# Substitutions in a minibinder against a hydrogenase maturation protease

The target was the hydrogenase maturation protease from a Marinimicrobia bacterium.

Target sequence: MNFSQLKCYIDRSGYRKILLLGLGNEFRGDDQAGLLLAKVLKERLASDYDINLVLAGTNPENYLDKIIEFAPDVVFVVDSADMKEEPGVVRMVNRSDLDGNLFSTHAFSPGLIEDYVRSQIDCEFKYLLIQGRSFLLGHPISNEVKKSIEEFR

Starting binder sequence: MTKAERLRAELLKGLRAIERKYKRKGDAKKLQMARSGIVIVKGIEDDKQLFRFAKWLIKEIKKL

All structures and binding effects here were computed rather than measured, so they may be mistaken.

## Round 1

Three binder substitutions came together: isoleucine 40 to methionine, isoleucine 44 to valine and arginine 52 to serine. Ile40 lay against target Glu61, Leu112 and Ile113, Ile44 touched Glu61, and Arg52 formed a salt bridge with target Asp65.

The predicted effect was strongly negative, leaving the starting design as the current lead. No reliable binding arrangement emerged, perhaps because two nonpolar contacts were reshaped just as a charge pair was removed.

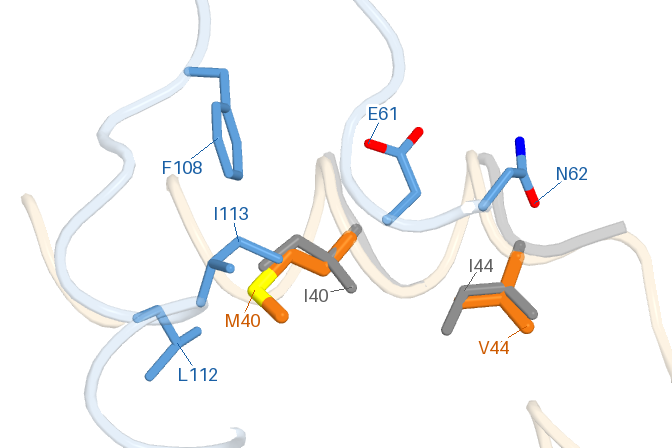
Isoleucine 40 to methionine and isoleucine 44 to valine, overlaid on the earlier pose near target Glu61, Leu112 and Ile113, with old side chains gray, new ones orange and target residues blue. Dashes in these pictures mark polar contacts in a single prediction; some don't hold up in repeat predictions, and the text doesn't count them.

## Round 2

This round changed isoleucine 40 to lysine, glycine 43 to lysine and glutamine 49 to histidine. Ile40 occupied the largely nonpolar patch, Gly43 made a backbone hydrogen bond to target Asn62, and Gln49 touched target Leu64 and Asp65.

A large negative effect was predicted. The binder could not be placed with confidence, and the cost of burying a charge at position 40 was one plausible contributor.

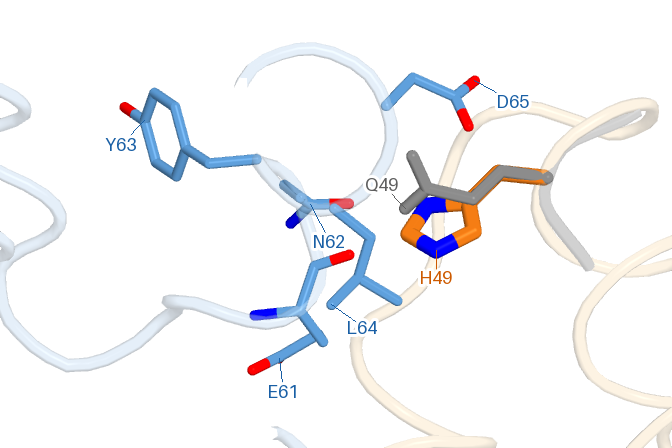
Glutamine 49 to histidine, overlaid on the earlier pose near target Leu64 and Asp65.

## Round 3

Next came glycine 43 to serine, glutamate 45 to aspartate and arginine 52 to glutamine. Gly43 and Glu45 both made backbone hydrogen bonds to target Asn62, while Arg52 paired with target Asp65.

Together they had a strongly negative predicted effect, with no dependable pose. Crowding at position 43 or losing the charge at 52 could have been responsible.

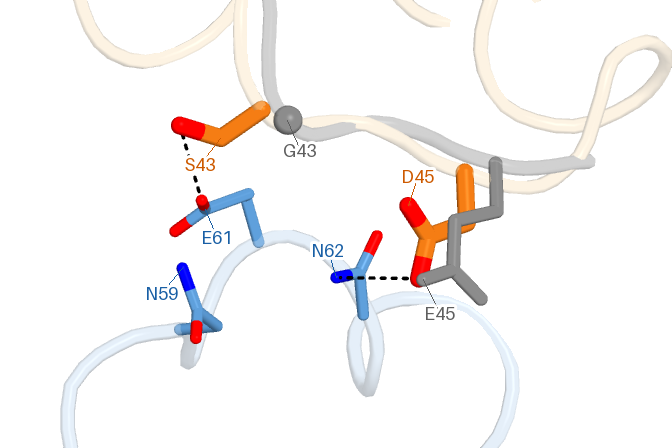
Glycine 43 to serine and glutamate 45 to aspartate, beside target Asn59, Glu61 and Asn62.

## Round 4

The substitutions were isoleucine 44 to phenylalanine, glutamine 49 to arginine and phenylalanine 53 to leucine. On the target, Ile44 touched Glu61, Gln49 met Leu64 and Asp65, and Phe53 rested against Tyr116.

The prediction was sharply negative. Without a trustworthy complex, no single cause could be identified, although leucine would have offered Tyr116 less surface than an aromatic ring.

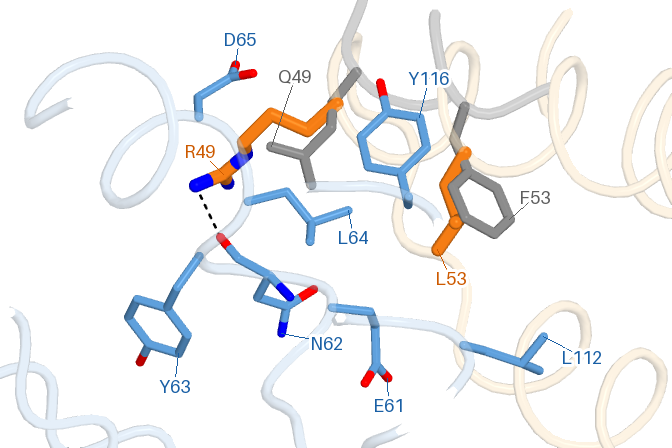
Glutamine 49 to arginine and phenylalanine 53 to leucine, near target Leu64, Asp65 and Tyr116.

## Round 5

A single substitution, isoleucine 40 to asparagine, altered the side chain lying against target Glu61, Leu112 and Ile113.

Its predicted effect was negative. Asn40 still touched Glu61 and added a hydrogen bond to it, but lost both nonpolar partners. Although binder Phe53 picked up Leu112, the new contacts apparently did not repay the lost hydrophobic burial.

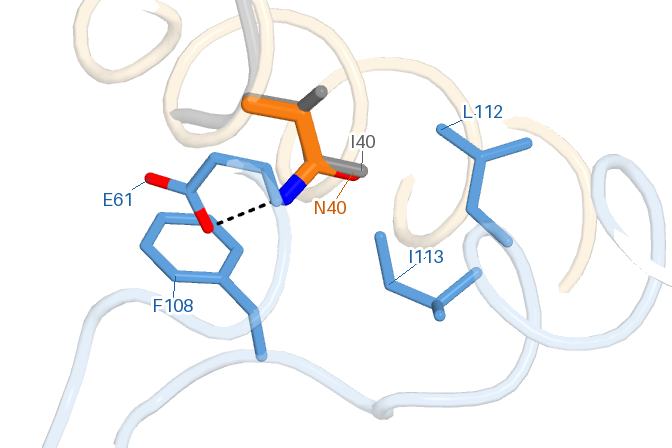
Isoleucine 40 to asparagine, among target Glu61, Phe108, Leu112 and Ile113.

## Round 6

Changing arginine 52 to lysine replaced the binder's salt-bridge partner for target Asp65.

The predicted effect was essentially neutral, and the current lead kept arginine. Lys52 formed the same bridge, suggesting that positive charge mattered more here than the shape of the group carrying it.

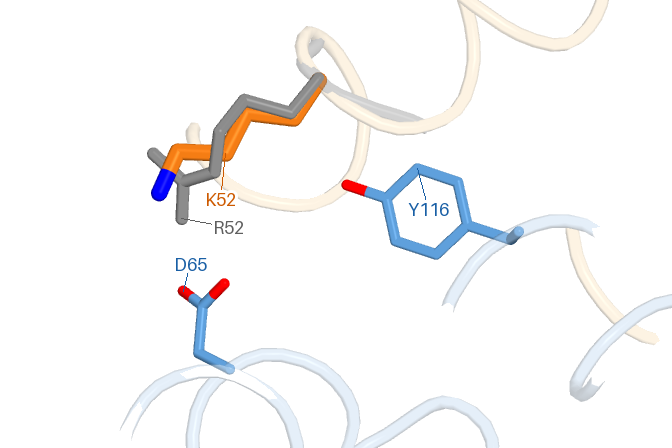
Arginine 52 to lysine, beside target Asp65 and Tyr116.

## Round 7

The substitution of lysine 48 to arginine involved a residue in the binder's third helix with no lasting target contact.

The predicted effect was strongly positive, and this variant became the current lead. Arg48 made no lasting contact either, so the contacts did not explain the gain.

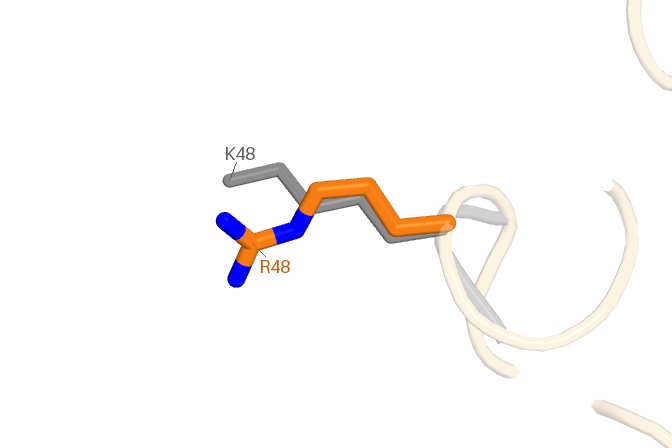
Lysine 48 to arginine, with no target residue near enough to show.

## Round 8

Changing glycine 43 to alanine added a methyl group where the binder's second helix made a backbone hydrogen bond to target Asn62.

The effect was predicted to be strongly negative, and no credible pose remained. Alanine retains the backbone bonding groups, so the position probably lacked room for a side chain or required a conformation suited to glycine. Either reading also fitted the earlier lysine and serine variants.

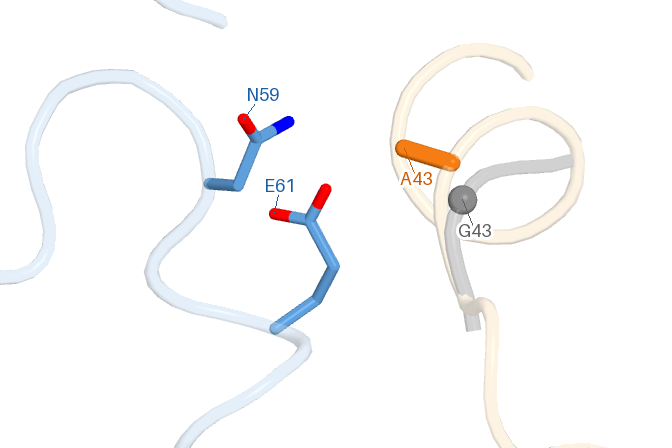
Glycine 43 to alanine, near target Asn59 and Glu61.

## Round 9

The binder's second helix received glutamine 32 to tyrosine, serine 36 to aspartate and glycine 37 to histidine. Gln32 touched target Ser109, and Gly37 grazed target Leu112. Ser36 sat against target Phe108 and Leu112 and hydrogen-bonded to the Ser109 backbone.

The combination was strongly negative in the prediction, and the binder's placement became uncertain. Three larger side chains, one charged, may have overcrowded this close approach.

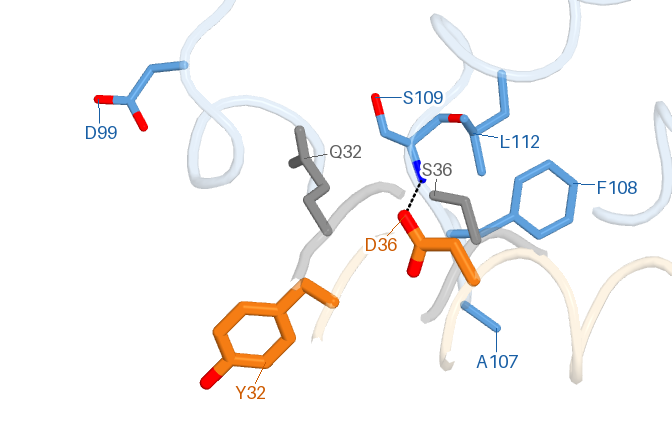
Serine 36 to aspartate and glutamine 32 to tyrosine, near target Phe108, Ser109 and Leu112.

## Round 10

This round changed methionine 33 to proline, at a second-helix position that only brushed target Leu112.

A negative effect was predicted. Pro33 kept that faint contact, so the likelier cost lay within the binder: proline lacks the amide hydrogen used in helical hydrogen bonding.

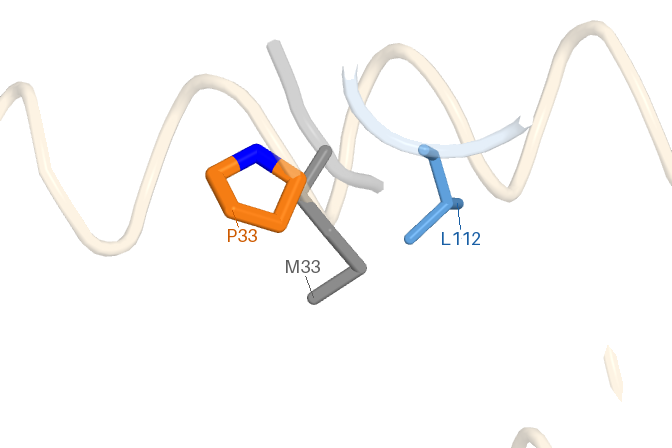
Methionine 33 to proline, beside target Leu112.

## Round 11

The variant combined lysine 29 to histidine, arginine 52 to glutamine and phenylalanine 53 to tyrosine. On the target, Lys29 grazed Asp99, Arg52 paired with Asp65, and Phe53 lay against Leu112 and Tyr116.

Their predicted effect was large and negative. No convincing complex resulted, possibly because the salt bridge was removed while a hydroxyl entered a nonpolar contact.

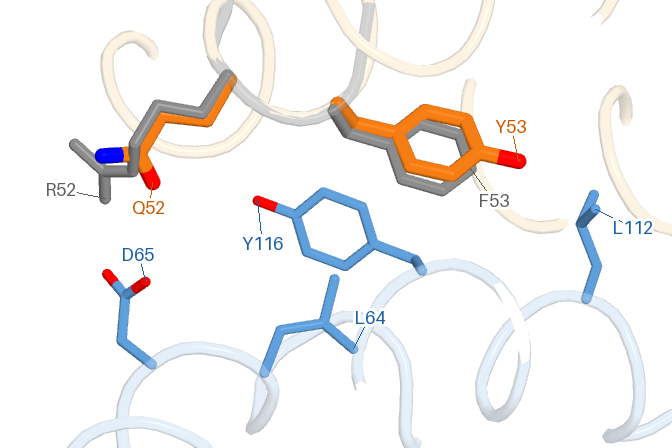
Phenylalanine 53 to tyrosine and arginine 52 to glutamine, overlaid on the earlier pose near target Asp65, Leu112 and Tyr116.

## Round 12

Changing serine 36 to asparagine enlarged the binder residue that touched target Phe108 and Leu112 and bonded to the Ser109 backbone.

The predicted effect came out negative. Asn36 touched Ser109 and Leu112 but lost Phe108 and the hydrogen bond, and binder Gln32 lost its Ser109 contact. Serine's short reach seemed better matched to this target loop.

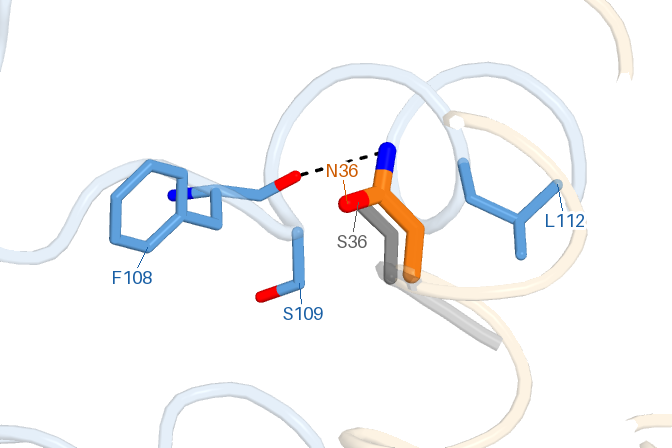
Serine 36 to asparagine, against target Phe108, Ser109 and Leu112.

## Round 13

The next substitutions were leucine 31 to alanine, glycine 37 to alanine and isoleucine 44 to phenylalanine. Leu31 had no persistent target contact, Gly37 grazed target Leu112, and Ile44, in a binder loop, touched target Glu61.

The predicted effect was positive, and all three entered the current lead. Phe44 reached target Leu64 as well as Glu61, while Ala31 and Ala37 added no contacts. Binder Gln49 exchanged its Leu64 contact for a hydrogen bond to the target Asp65 backbone, and binder Gln32 and Ser36 lost their packing against Ser109 and Leu112, respectively.

The larger ring may have covered more nonpolar surface, and Ala37 may have steadied the helix, but neither was tested alone. Phe44 had also appeared in round 4, suggesting that its companions there caused that loss.

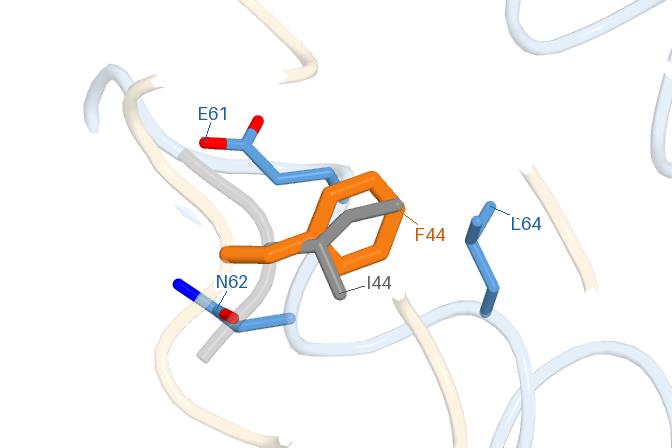
Isoleucine 44 to phenylalanine, beside target Glu61, Asn62 and Leu64.

## Round 14

This variant carried glutamine 32 to glutamate, alanine 37 to serine and arginine 52 to tryptophan. Gln32 skimmed target Ala107, Phe108 and Ser109, Ala37 brushed target Leu112, and Arg52 bridged to target Asp65.

A strongly negative predicted effect followed. The binder shifted, and none of the new residues held a stable target contact. Losing the salt bridge may have removed an anchor.

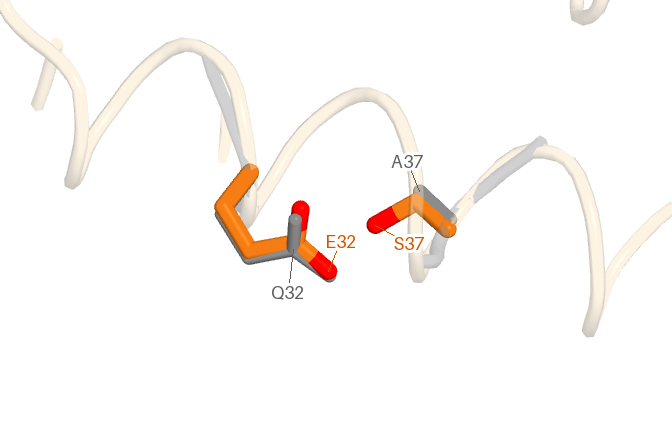
Glutamine 32 to glutamate and alanine 37 to serine, with the old binder overlaid on the new pose and no target residue near enough to show.

## Round 15

The changes were alanine 37 to glycine, valine 39 to proline and phenylalanine 44 to tyrosine. On the target, Ala37 grazed Leu112, Val39 rested on Ala107 and Phe108, and Phe44 covered Glu61 and Leu64.

The predicted effect was heavily negative, with no reliable placement. Glycine and proline close together probably destabilized the second helix, although the tyrosine hydroxyl could also have contributed.

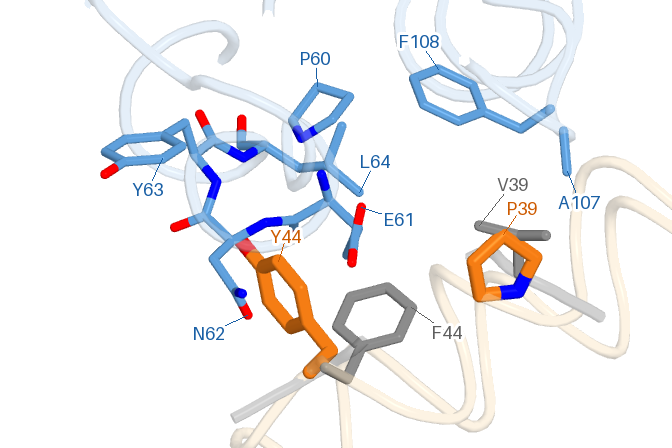
Phenylalanine 44 to tyrosine and valine 39 to proline, overlaid on the earlier pose near target Glu61, Leu64, Ala107 and Phe108.

## Round 16

This round combined threonine 2 to serine, methionine 33 to phenylalanine and leucine 50 to phenylalanine. Met33 lightly touched target Leu112, while the other two had no lasting target contact.

Their predicted effect was positive, and all three were kept. Phe33 settled against Leu112, whereas Ser2 and Phe50 stayed out of regular contact. Binder Ile40 gained target Phe108, binder Trp56 gained a hydrogen bond to target Ser119, and binder Asp46 no longer sat close to the like-charged target Asp65. Fuller packing and less repulsion were plausible reasons, though no substitution could be credited alone.

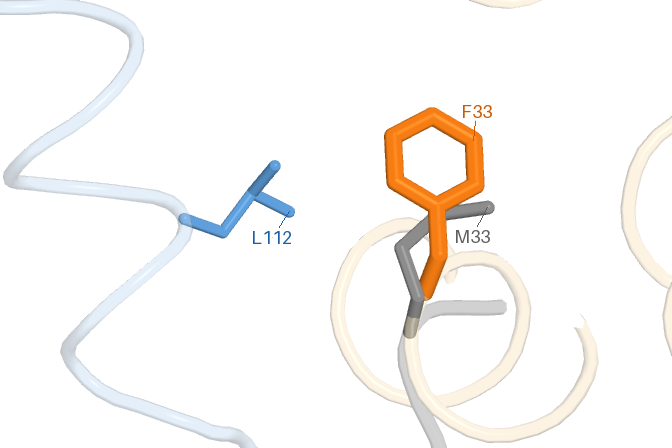
Methionine 33 to phenylalanine, beside target Leu112.

## The final design and what the predictions favored

The round 16 variant was the best overall, with a strongly positive predicted effect relative to the start. It carried the new residues Ser2, Ala31, Phe33, Ala37, Phe44, Arg48 and Phe50.

Final binder sequence: MSKAERLRAELLKGLRAIERKYKRKGDAKKAQFARSAIVIVKGFEDDRQFFRFAKWLIKEIKKL

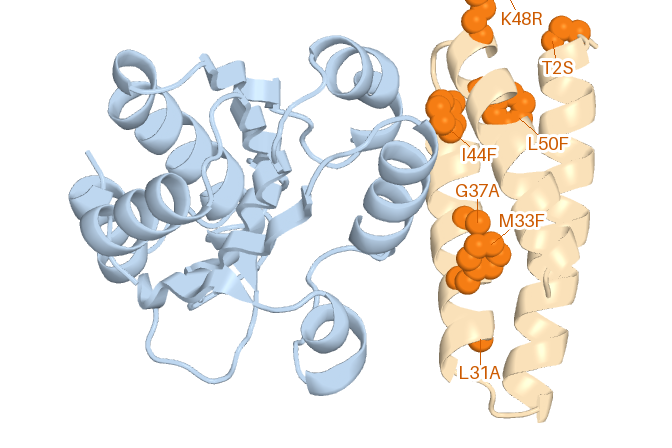
The whole final complex, with the target pale blue, the binder pale orange and side chains that differ from the start as orange spheres.

The predictions favored nonpolar coverage of target Phe108, Leu112, Ile113 and Tyr116, supplied by aliphatic Val39 and Ile40 and aromatic Phe33, Phe53 and Trp56 on the binder. Phe44 extended that coverage to target Leu64. Trp56 also met target Asp115 and Ser119, but was never varied.

Around this patch, they favored a small serine at binder position 36 for the target Ser109 backbone, glycine at 43, and backbone hydrogen bonds from Gly43 and Glu45 to target Asn62. Binder Gln49 bonded to the backbones of target Asn62 and Asp65, and either arginine or lysine at 52 paired with Asp65. Arg48 was favored for reasons the contacts did not reveal.

The predictions disfavored a polar residue at binder position 40, larger side chains at 36 or 43, and proline in the second helix. Removing the positive charge at 52 also looked worth avoiding, although it was only tried alongside other substitutions.